# Case study: a nanobody against a DUF302 domain-containing protein

The target is a DUF302 domain-containing protein from Bacteroidota; the chain used may be one domain of it: METQYTVTHISVKLESGFAEFTRELEAALGRLDVPALTKAGHDAEATTLAIKAMQGEDGMTLFNIEDLGHLLSLNGPSRTAKRYFVGNYLRASQIISTDIRLGLYAPLRVLVYEAEDQTAYAEYDLPSSQFSMFGDELITKSGFGLDTKLKNIITLADEWAKLKN

The starting binder is a nanobody, numbered sequentially along the chain: QVQLQESGGGLVQAGGSLRLSCAASGNTFGSYPSGWYRQAPGKEREFVAGIMSTNRQKYADSVKGRFTISRDNAKNTVYLQMNSLKPEDTAVYYCAVLVLYDDGDEPPNTYWGQGTQVTVSS

Backbone model:
Amino acid sequence: METQYTVTHISVKLESGFAEFTRELEAALGRLDVPALTKAGHDAEATTLAIKAMQGEDGMTLFNIEDLGHLLSLNGPSRTAKRYFVGNYLRASQIISTDIRLGLYAPLRVLVYEAEDQTAYAEYDLPSSQFSMFGDELITKSGFGLDTKLKNIITLADEWAKLKN
Amino acid sequence: QVQLQESGGGLVQAGGSLRLSCAASGNTFGSYPSGWYRQAPGKEREFVAGIMSTNRQKYADSVKGRFTISRDNAKNTVYLQMNSLKPEDTAVYYCAVLVLYDDGDEPPNTYWGQGTQVTVSS
Repeated sequence: METQYTVTHISVKLESGFAEFTRELEAALGRLDVPALTKAGHDAEATTLAIKAMQGEDGMTLFNIEDLGHLLSLNGPSRTAKRYFVGNYLRASQIISTDIRLGLYAPLRVLVYEAEDQTAYAEYDLPSSQFSMFGDELITKSGFGLDTKLKNIITLADEWAKLKN
Repeated sequence: QVQLQESGGGLVQAGGSLRLSCAASGNTFGSYPSGWYRQAPGKEREFVAGIMSTNRQKYADSVKGRFTISRDNAKNTVYLQMNSLKPEDTAVYYCAVLVLYDDGDEPPNTYWGQGTQVTVSS
């Protein structure tokens, strides 16, 4: 079965530079602590406490970073781009338990790159536009919440990157 | 709508100390990034110190090692401890908070206090 749906793509022209913005974004995000989750085992209370302890600003956690600049150096000059996998672990667990297919769309992906004129951009697909495909009201509402959290964390990182240190 | 009230400014001799306070209603500083800025006459407003809800802190180079930002979430108050004050620190000091709305229809917004005067005499 094939299903088509409309996705909203967001492109944010950043006011800060790539190096400053990525530094602040990475500093604002929590860090996934796999050893702590492993020690918690299947104890729901211990797992919840471990997840809350690793959350960053607005409850957002960094799951992975991919340096696309390194990858691109295989076919030309190195470029300045990173792909971030971010989200809220507790929210992700709730929506995936409601519909397992949401495991395809969590964690969220954010691309940060530097254009030729050295302007930095942050780009992502709007979570609510992806989540609404499943026709579940609670999943769609969770998508709108994640829309807000992505906008917030990107705005926070850009504002803090503009502060002189 | 967030309202911020600074206090603790005044006149101090060079080498002295002051502690600024910024109080807000509700649970503002525990939820949102905030900070201190200053503006001397005839100059642009400049960043002094900032604190995230996670307690990560950032300082302007000119104040590193002398100023400390802190927060008391129970009192919904942010502080700036200013030590080893210099005449160059003379300015109006402003508290600010970046409110990150849960509603996706409102953009993040920065709210400012009225300012408190700090004057450092030689």

Structures and binding effects alike were calculated here, not measured, so whether any of these designs really binds is unknown.

## 1. P108L

The first edit fell in CDR3, the longest of the binder's three loops. In the starting design, which served as the first reference, Pro108 packed against Thr155 of the target.

As a result of P108L, predicted affinity toward the target was lost, and the reference stayed as it was. Leu108 still packed against Thr155, but the binder's Leu98, also in CDR3, no longer packed on the target's Leu156. The larger, more flexible leucine may have disturbed its neighbors in the loop, since its own contact survived.

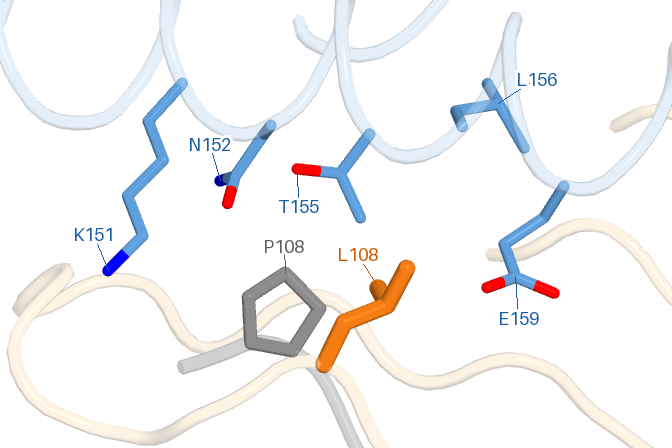
Close-up of P108L in the binder, old side chain gray and new one orange, beside target residues Lys151, Asn152, Thr155, Leu156 and Glu159 in blue. Dashes in these pictures mark polar contacts in a single prediction; the description keeps to bonds found in a majority of the models.

## 2. R56Q + Y59S + D102W

Two edits lay in or beside CDR2 and one in CDR3. Arg56 formed a salt bridge with the target's Glu24 and packed on Ala27. Tyr59 made only slight contact with Asn165. Asp102 sat near the target's Asp58, a residue of the same charge.

Given R56Q + Y59S + D102W, the model expected binding that was greatly diminished, and the reference was kept. The complex could not be placed with confidence, so the new contacts cannot be read. Glutamine carries no charge and could not have kept the salt bridge to Glu24, which may have contributed, but the three edits were not separated.

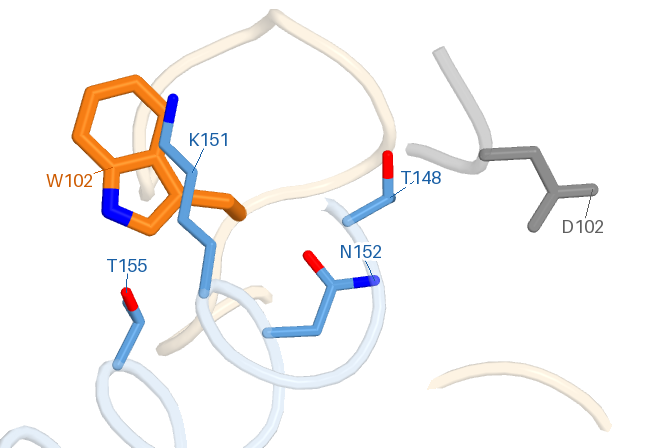
Close-up of D102W, laid onto the earlier design's pose, near target residues Thr148, Lys151, Asn152 and Thr155.

## 3. Y101A

Tyr101 sat in the middle of CDR3. Its steady contact with the target was a hydrogen bond from its backbone to Asn152; the aromatic side chain had no recorded part in it.

With Y101A tried, binding to the target rose, per the model, and the edit was carried into a new reference. Ala101 kept the backbone hydrogen bond to Asn152. Elsewhere, the binder's Pro108 now also packed on Lys151, and Asp102 no longer sat close to the like-charged Asp58. The large side chain was probably dispensable because the backbone made the bond.

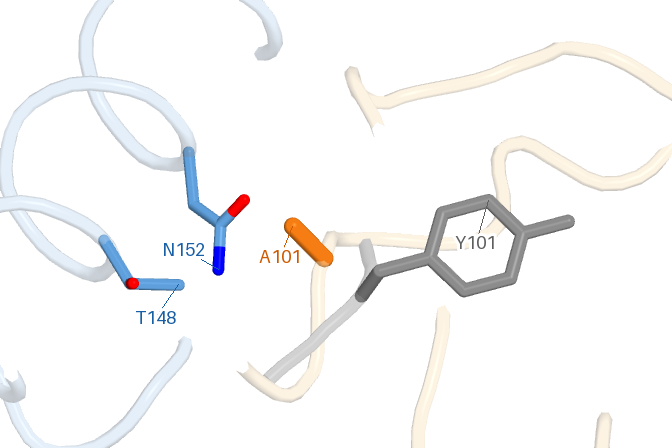
Close-up of Y101A near target residues Thr148 and Asn152.

## 4. Y32R

Tyr32 lies in CDR1. In the reference it had no steady contact with the target, so this edit exchanged a neutral aromatic side chain for a long, positively charged one at a seemingly idle position.

Once Y32R was made, the binder was predicted to grip the target far more loosely than the reference did, and the edit was dropped. Arg32 found no steady contact either. The losses came elsewhere in the binder: Pro33 no longer packed on Trp160, Met52 on Ala28, or Pro108 on Lys151. Arginine had gained no acidic partner to repay its charge, which may be part of the reason.

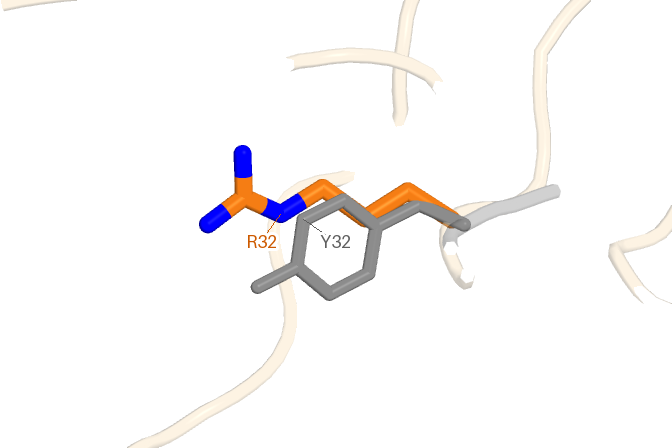
Close-up of Y32R, with no target residue close enough to be drawn.

## 5. D103S

Asp103, in CDR3, made only marginal contact with the target's Thr148. The edit replaced its negative charge with a small, neutral, polar side chain.

As a result of D103S, predicted affinity toward the target was gained, and Ser103 joined Ala101 in the new reference. Ser103 touched Thr148 as lightly as Asp103 had, and no other contact was seen to change. The contacts therefore do not explain the gain.

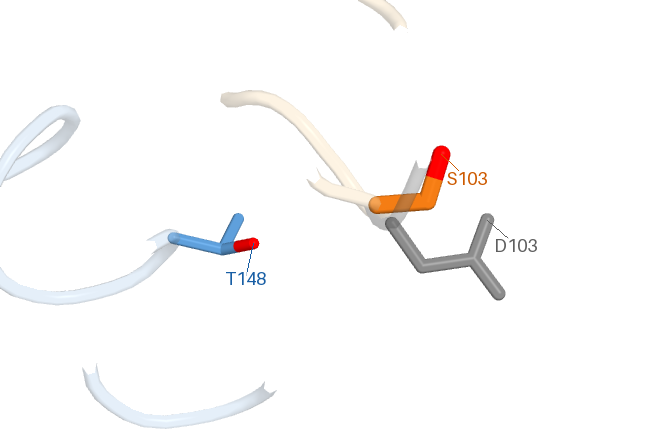
Close-up of D103S beside target residue Thr148.

## 6. M52L + Q57T + G104A

Met52, in CDR2, packed on four target residues: Ala28, Glu57, Leu156 and Trp160. Gln57, in the same loop, had no steady contact. Gly104, in CDR3, gave a backbone hydrogen bond to Thr148.

Given M52L + Q57T + G104A, the model expected binding that was diminished, and the reference stood. Leu52 kept its packing on Glu57, Leu156 and Trp160 but lost Ala28. Thr57 remained without steady contact, and Ala104 preserved the backbone bond to Thr148. The only contact seen to go was at position 52, but that does not prove M52L was responsible.

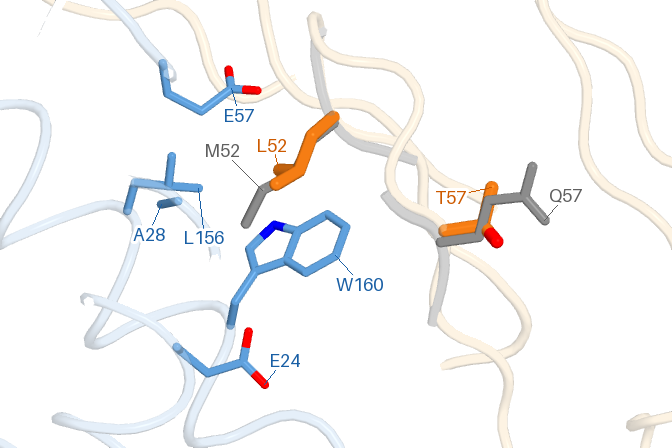
Close-up of M52L and Q57T near target residues Glu24, Ala28, Glu57, Leu156 and Trp160.

## 7. M52L

Here the CDR2 edit was made alone. Met52 again began with its packing on Ala28, Glu57, Leu156 and Trp160, and leucine offered a side chain that was also hydrophobic but shorter and branched.

With M52L tried by itself, binding to the target dropped, per the model, and methionine was retained. Leu52 still packed on Glu57, Leu156 and Trp160, but not on Ala28. The shorter side chain may simply have covered less of the target. The edit was enough on its own to lower the prediction in this setting.

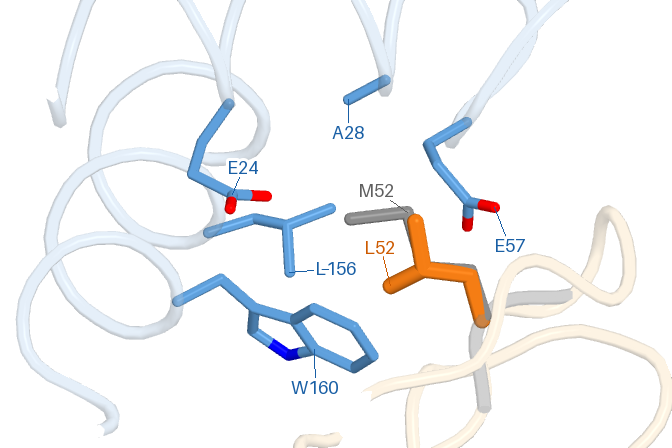
Close-up of M52L near target residues Glu24, Ala28, Glu57, Leu156 and Trp160.

## 8. G50Y + L98A + L100T

Gly50, in CDR2, touched Trp160 only slightly. The two CDR3 leucines did more: Leu98 packed on Leu156, and Leu100 packed on Asp58 and Asn152. The edits put a bulky aromatic at position 50 and smaller side chains at 98 and 100, the latter also polar.

Once G50Y + L98A + L100T was made, the binder was predicted to grip the target far more loosely than the reference did. The reference was unchanged. No reliable placement of the complex emerged, so individual contacts cannot be followed. Loss of hydrophobic surface from CDR3 is a plausible cause, but so is the added bulk at position 50.

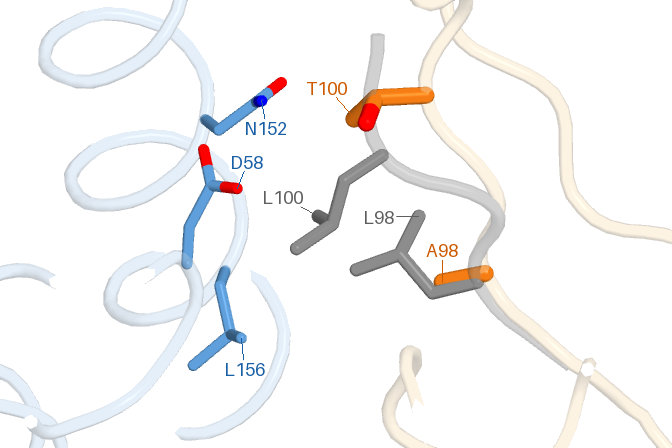
Close-up of L98A and L100T, laid onto the earlier design's pose, near target residues Asp58, Asn152 and Leu156.

## 9. M52I + R56Q + L98M

This design altered three contacting residues. Met52 packed on Ala28, Glu57, Leu156 and Trp160; Arg56 held its salt bridge with Glu24 and packed on Ala27; Leu98 packed on Leu156.

As a result of M52I + R56Q + L98M, much of the predicted affinity toward the target was lost, and none of the edits was kept. The model again failed to settle on a binding pose. Two of the edits exchanged one hydrophobic side chain for another, while R56Q removed a positive charge facing Glu24. That lost charge may have mattered, though the combination cannot show it.

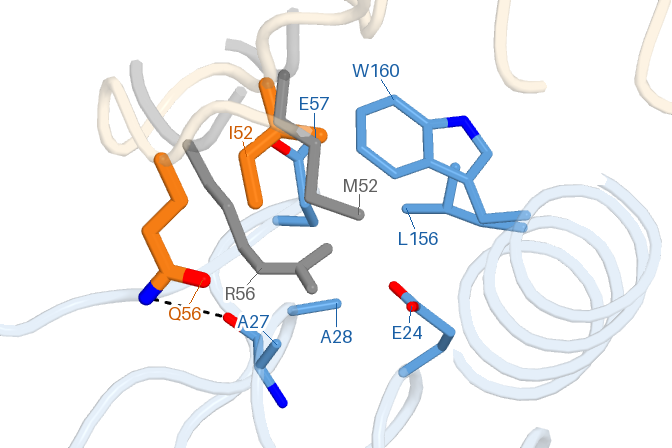
Close-up of M52I and R56Q near target residues Glu24, Ala27, Ala28, Glu57, Leu156 and Trp160.

## 10. M52H

Position 52 was edited alone once more, this time to histidine, which is aromatic but considerably more polar than methionine. The old residue's partners were still Ala28, Glu57, Leu156 and Trp160.

Given M52H, the model expected binding that was greatly diminished, and Met52 stayed in the reference. His52 packed only on Leu156 and Trp160. Nearby in CDR2, Ser53 and Thr54 lost their backbone hydrogen bonds to Glu57, and Thr54 no longer packed on Gly56. Leu98 gained packing on Glu159. A polar ring probably suited the hydrophobic surface of Leu156 and Trp160 less well than methionine did.

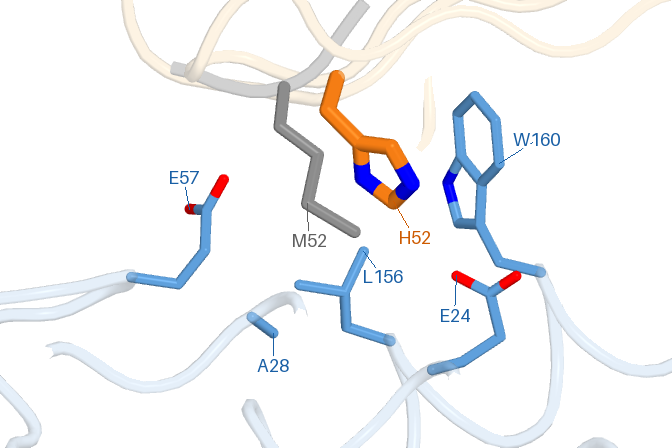
Close-up of M52H near target residues Glu24, Ala28, Glu57, Leu156 and Trp160.

## 11. R56G + K58E + L100I

Arg56 and Lys58, both in CDR2, each formed a salt bridge with the target's Glu24. Arg56 also packed on Ala27, while Lys58 hydrogen-bonded to the backbone of Trp160 and packed on Trp160 and Leu163. In CDR3, Leu100 packed on Asp58 and Asn152.

With R56G + K58E + L100I tried, binding to the target dropped sharply, per the model, and the reference remained. The pose was too uncertain to interpret. Two positive charges facing Glu24 had been removed and a negative one introduced, so repulsion is a reasonable suspicion, but L100I was changed at the same time.

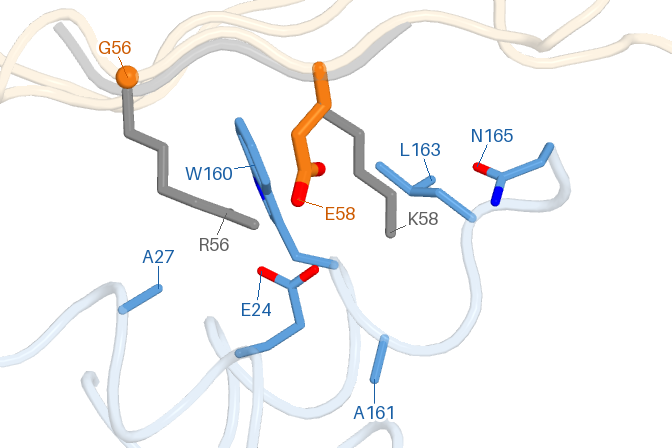
Close-up of R56G and K58E, laid onto the earlier design's pose, near target residues Glu24, Ala27, Trp160, Ala161, Leu163 and Asn165.

## 12. D102S

By this stage Asp102, in CDR3, made only slight contact with Thr148 and no longer sat close to the target's Asp58. The edit removed its charge and left a smaller polar side chain.

Once D102S was made, the binder was predicted to grip the target about as tightly as the reference did, so the reference was not replaced. Ser102 made the same faint contact with Thr148. With no close charged partner, the aspartate's charge probably counted for little.

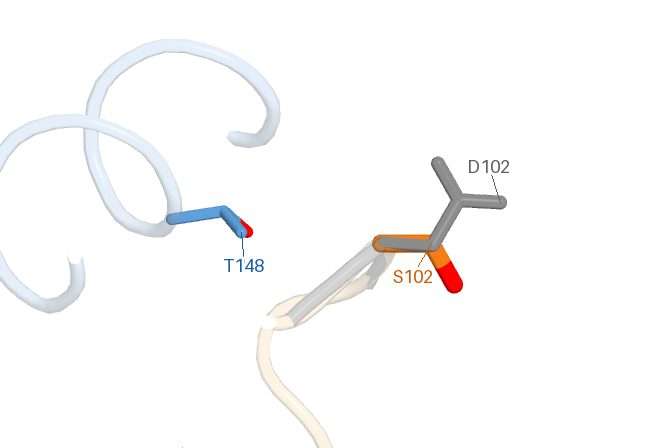
Close-up of D102S beside target residue Thr148.

## 13. S34M + M52L + S53T

Ser34, in CDR1, touched Trp160 only lightly. Met52 kept its four packing partners, and Ser53 beside it hydrogen-bonded to Glu57 through both backbone and side chain.

As a result of S34M + M52L + S53T, much of the predicted affinity toward the target was lost, and all three edits were discarded. Yet the contacts at the edited positions held up: Met34 still touched Trp160 lightly, Leu52 packed on all four of methionine's partners, and Thr53 kept both hydrogen bonds and added packing on Glu57. The visible loss was Pro33's packing on Trp160, which seems too little to explain so large a drop.

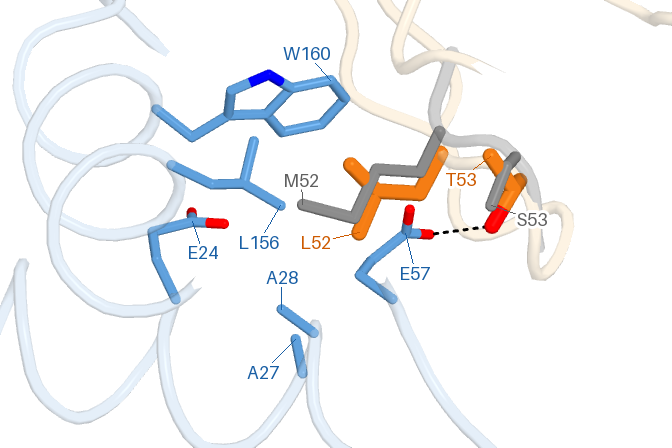
Close-up of M52L and S53T near target residues Glu24, Ala27, Ala28, Glu57, Leu156 and Trp160.

## 14. S53T

The CDR2 edit at position 53 was then made alone. Ser53 had its backbone and side-chain hydrogen bonds to Glu57; threonine retained the hydroxyl group and added a methyl group.

Given S53T, the model expected binding that was essentially unaltered, and serine stayed in the reference. Thr53 kept both hydrogen bonds and packed on Glu57 as well. The shared hydroxyl probably accounts for the similarity. By itself, then, this edit did not reproduce the large loss seen with S34M + M52L + S53T.

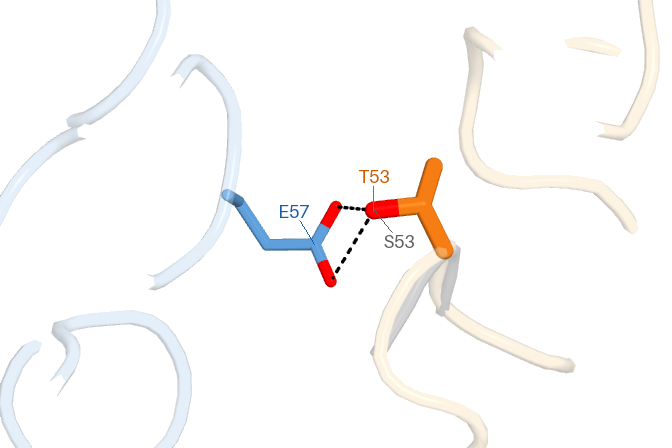
Close-up of S53T beside target residue Glu57.

## 15. Y59F + L98N + A101I

Tyr59, just after the CDR2 contacts, touched Asn165 slightly. In CDR3, Leu98 packed on Leu156, and Ala101 supplied the backbone hydrogen bond to Asn152.

With Y59F + L98N + A101I tried, binding to the target dropped sharply, per the model, and the reference was kept. Phe59 made faint contact with Lys164 and Asn165, Asn98 barely reached Glu159, and Ile101 had no steady contact. Elsewhere, Pro33 exchanged Trp160 for Glu57, Tyr37 no longer packed on Leu163, and Thr54 lost its side-chain hydrogen bond to Glu57. Polar asparagine was probably a poor substitute for leucine against Leu156, though its share of the loss is unknown.

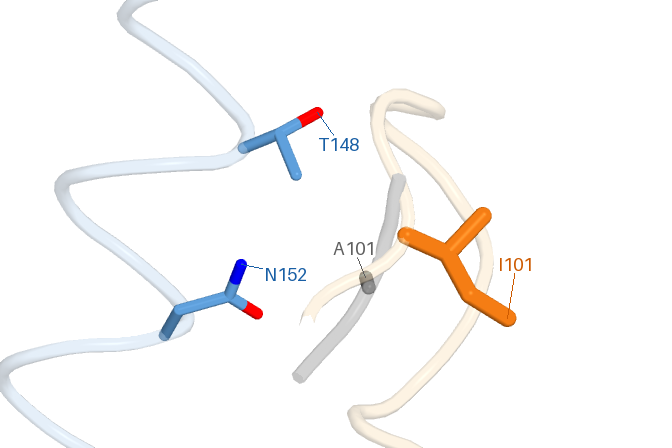
Close-up of A101I near target residues Thr148 and Asn152.

## 16. L100I

Leu100 in CDR3 packed on Asp58 and Asn152. Isoleucine has the same number of atoms and similar hydrophobicity, but its side chain branches closer to the backbone.

Once L100I was made, the binder was predicted to grip the target far more loosely than the reference did, and leucine was retained. The model reached no dependable pose, so the cause cannot be traced through contacts. The position may be sensitive to side-chain shape, not just hydrophobicity. This single edit was also enough to bring a large predicted loss without R56G or K58E.

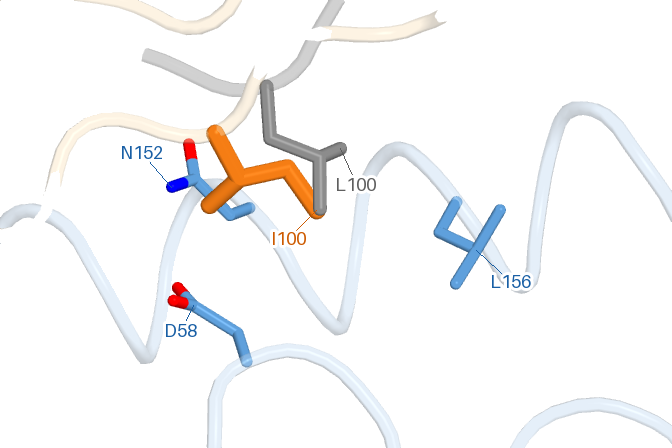
Close-up of L100I near target residues Asp58, Asn152 and Leu156.

## 17. Y32R + P33I + M52L

Two neighboring CDR1 residues were changed along with one in CDR2. Tyr32 had no steady contact, Pro33 packed on Leu156 and Trp160, and Met52 packed on Ala28, Glu57, Leu156 and Trp160.

As a result of Y32R + P33I + M52L, predicted affinity toward the target was gained, and all three edits entered the new reference. Arg32 formed a salt bridge with Glu57 and packed on it and Leu156. Ile33 packed on Leu156, Glu159 and Trp160, while Leu52 kept only Trp160. Arg56 gained packing on Trp160, Lys64 on Asn165, and Leu98 on Glu159. In exchange, Ser53 lost both hydrogen bonds to Glu57, and Tyr37 lost Leu163. The new pairing of opposite charges at Glu57 probably helped, but P33I was never tested alone, and Y32R and M52L had each fared worse singly.

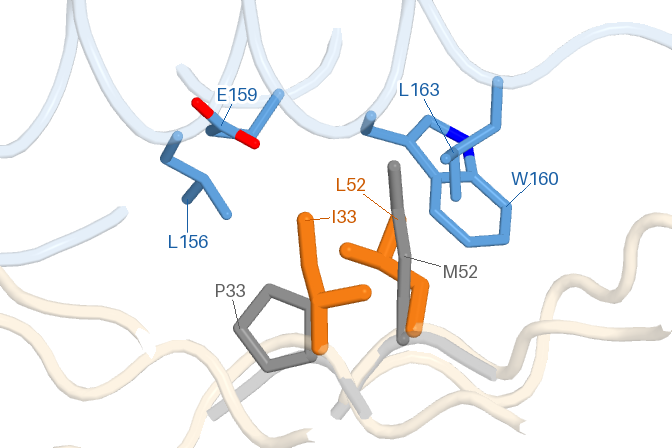
Close-up of P33I and M52L, with the old binder laid onto the new pose, near target residues Leu156, Glu159, Trp160 and Leu163.

## 18. P108A

The edit returned to Pro108 in CDR3, which in the current reference packed on both Lys151 and Thr155. Alanine offered a much smaller side chain.

Given P108A, the model expected binding that was diminished, and proline was kept. Ala108 made only faint contact with Asn152 and Thr155. Leu100 gained packing on Leu156, but this did not offset the loss in the prediction. The smaller side chain probably left too little surface to pack against the target.

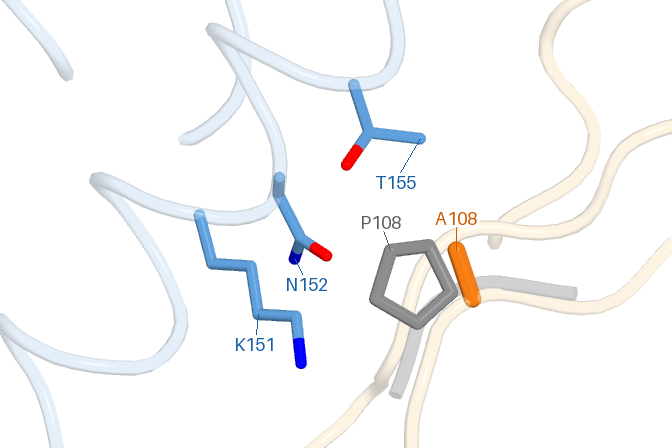
Close-up of P108A near target residues Lys151, Asn152 and Thr155.

## The best design overall

The best design by prediction was the one carrying Y32R + P33I + M52L + Y101A + D103S, expected to bind far better than the starting nanobody: QVQLQESGGGLVQAGGSLRLSCAASGNTFGSRISGWYRQAPGKEREFVAGILSTNRQKYADSVKGRFTISRDNAKNTVYLQMNSLKPEDTAVYYCAVLVLADSGDEPPNTYWGQGTQVTVSS

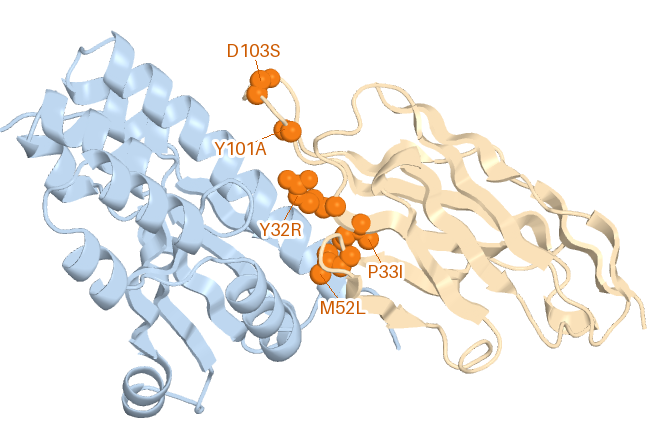
The whole final complex, with the target pale blue, the binder pale orange, and the side chains that differ from the start shown as orange spheres.

## What this target wants from a binder

The predictions favor a hydrophobic center facing Leu156 and Trp160, built from binder positions 33, 52 and 98. Isoleucine at 33 and leucine at 52 appeared together in the best design. Leucine at 52 did worse than methionine when tried alone, so its value seems to depend on its neighbors; histidine there did far worse. Leu98 is best kept, although its replacements were only ever tested in combinations.

Around that center, the target's acidic residues favor positive charge. Arg56 pairs with Glu24, and Arg32 with Glu57. Arginine at 32 failed alone and succeeded only with its two companion edits. Losing the charge at 56 always coincided with a large predicted loss, but never as a lone edit. Lys58, which hydrogen-bonds to the backbone of Trp160 and Leu163, also looks worth keeping, on similarly indirect evidence.

In CDR3, the predictions favor leucine at 100, where even isoleucine did far worse, and proline at 108, where both leucine and alanine did worse. Position 101 needs its backbone bond to Asn152 more than a large side chain, and alanine served well. Serine was favored at 103 for reasons the contacts do not show, while 102 tolerated either aspartate or serine, and 53 either serine or threonine.

What to avoid, on these predictions, is a polar ring against Leu156 and Trp160, a reshaped side chain at 100, and any casual loss of positive charge facing Glu24.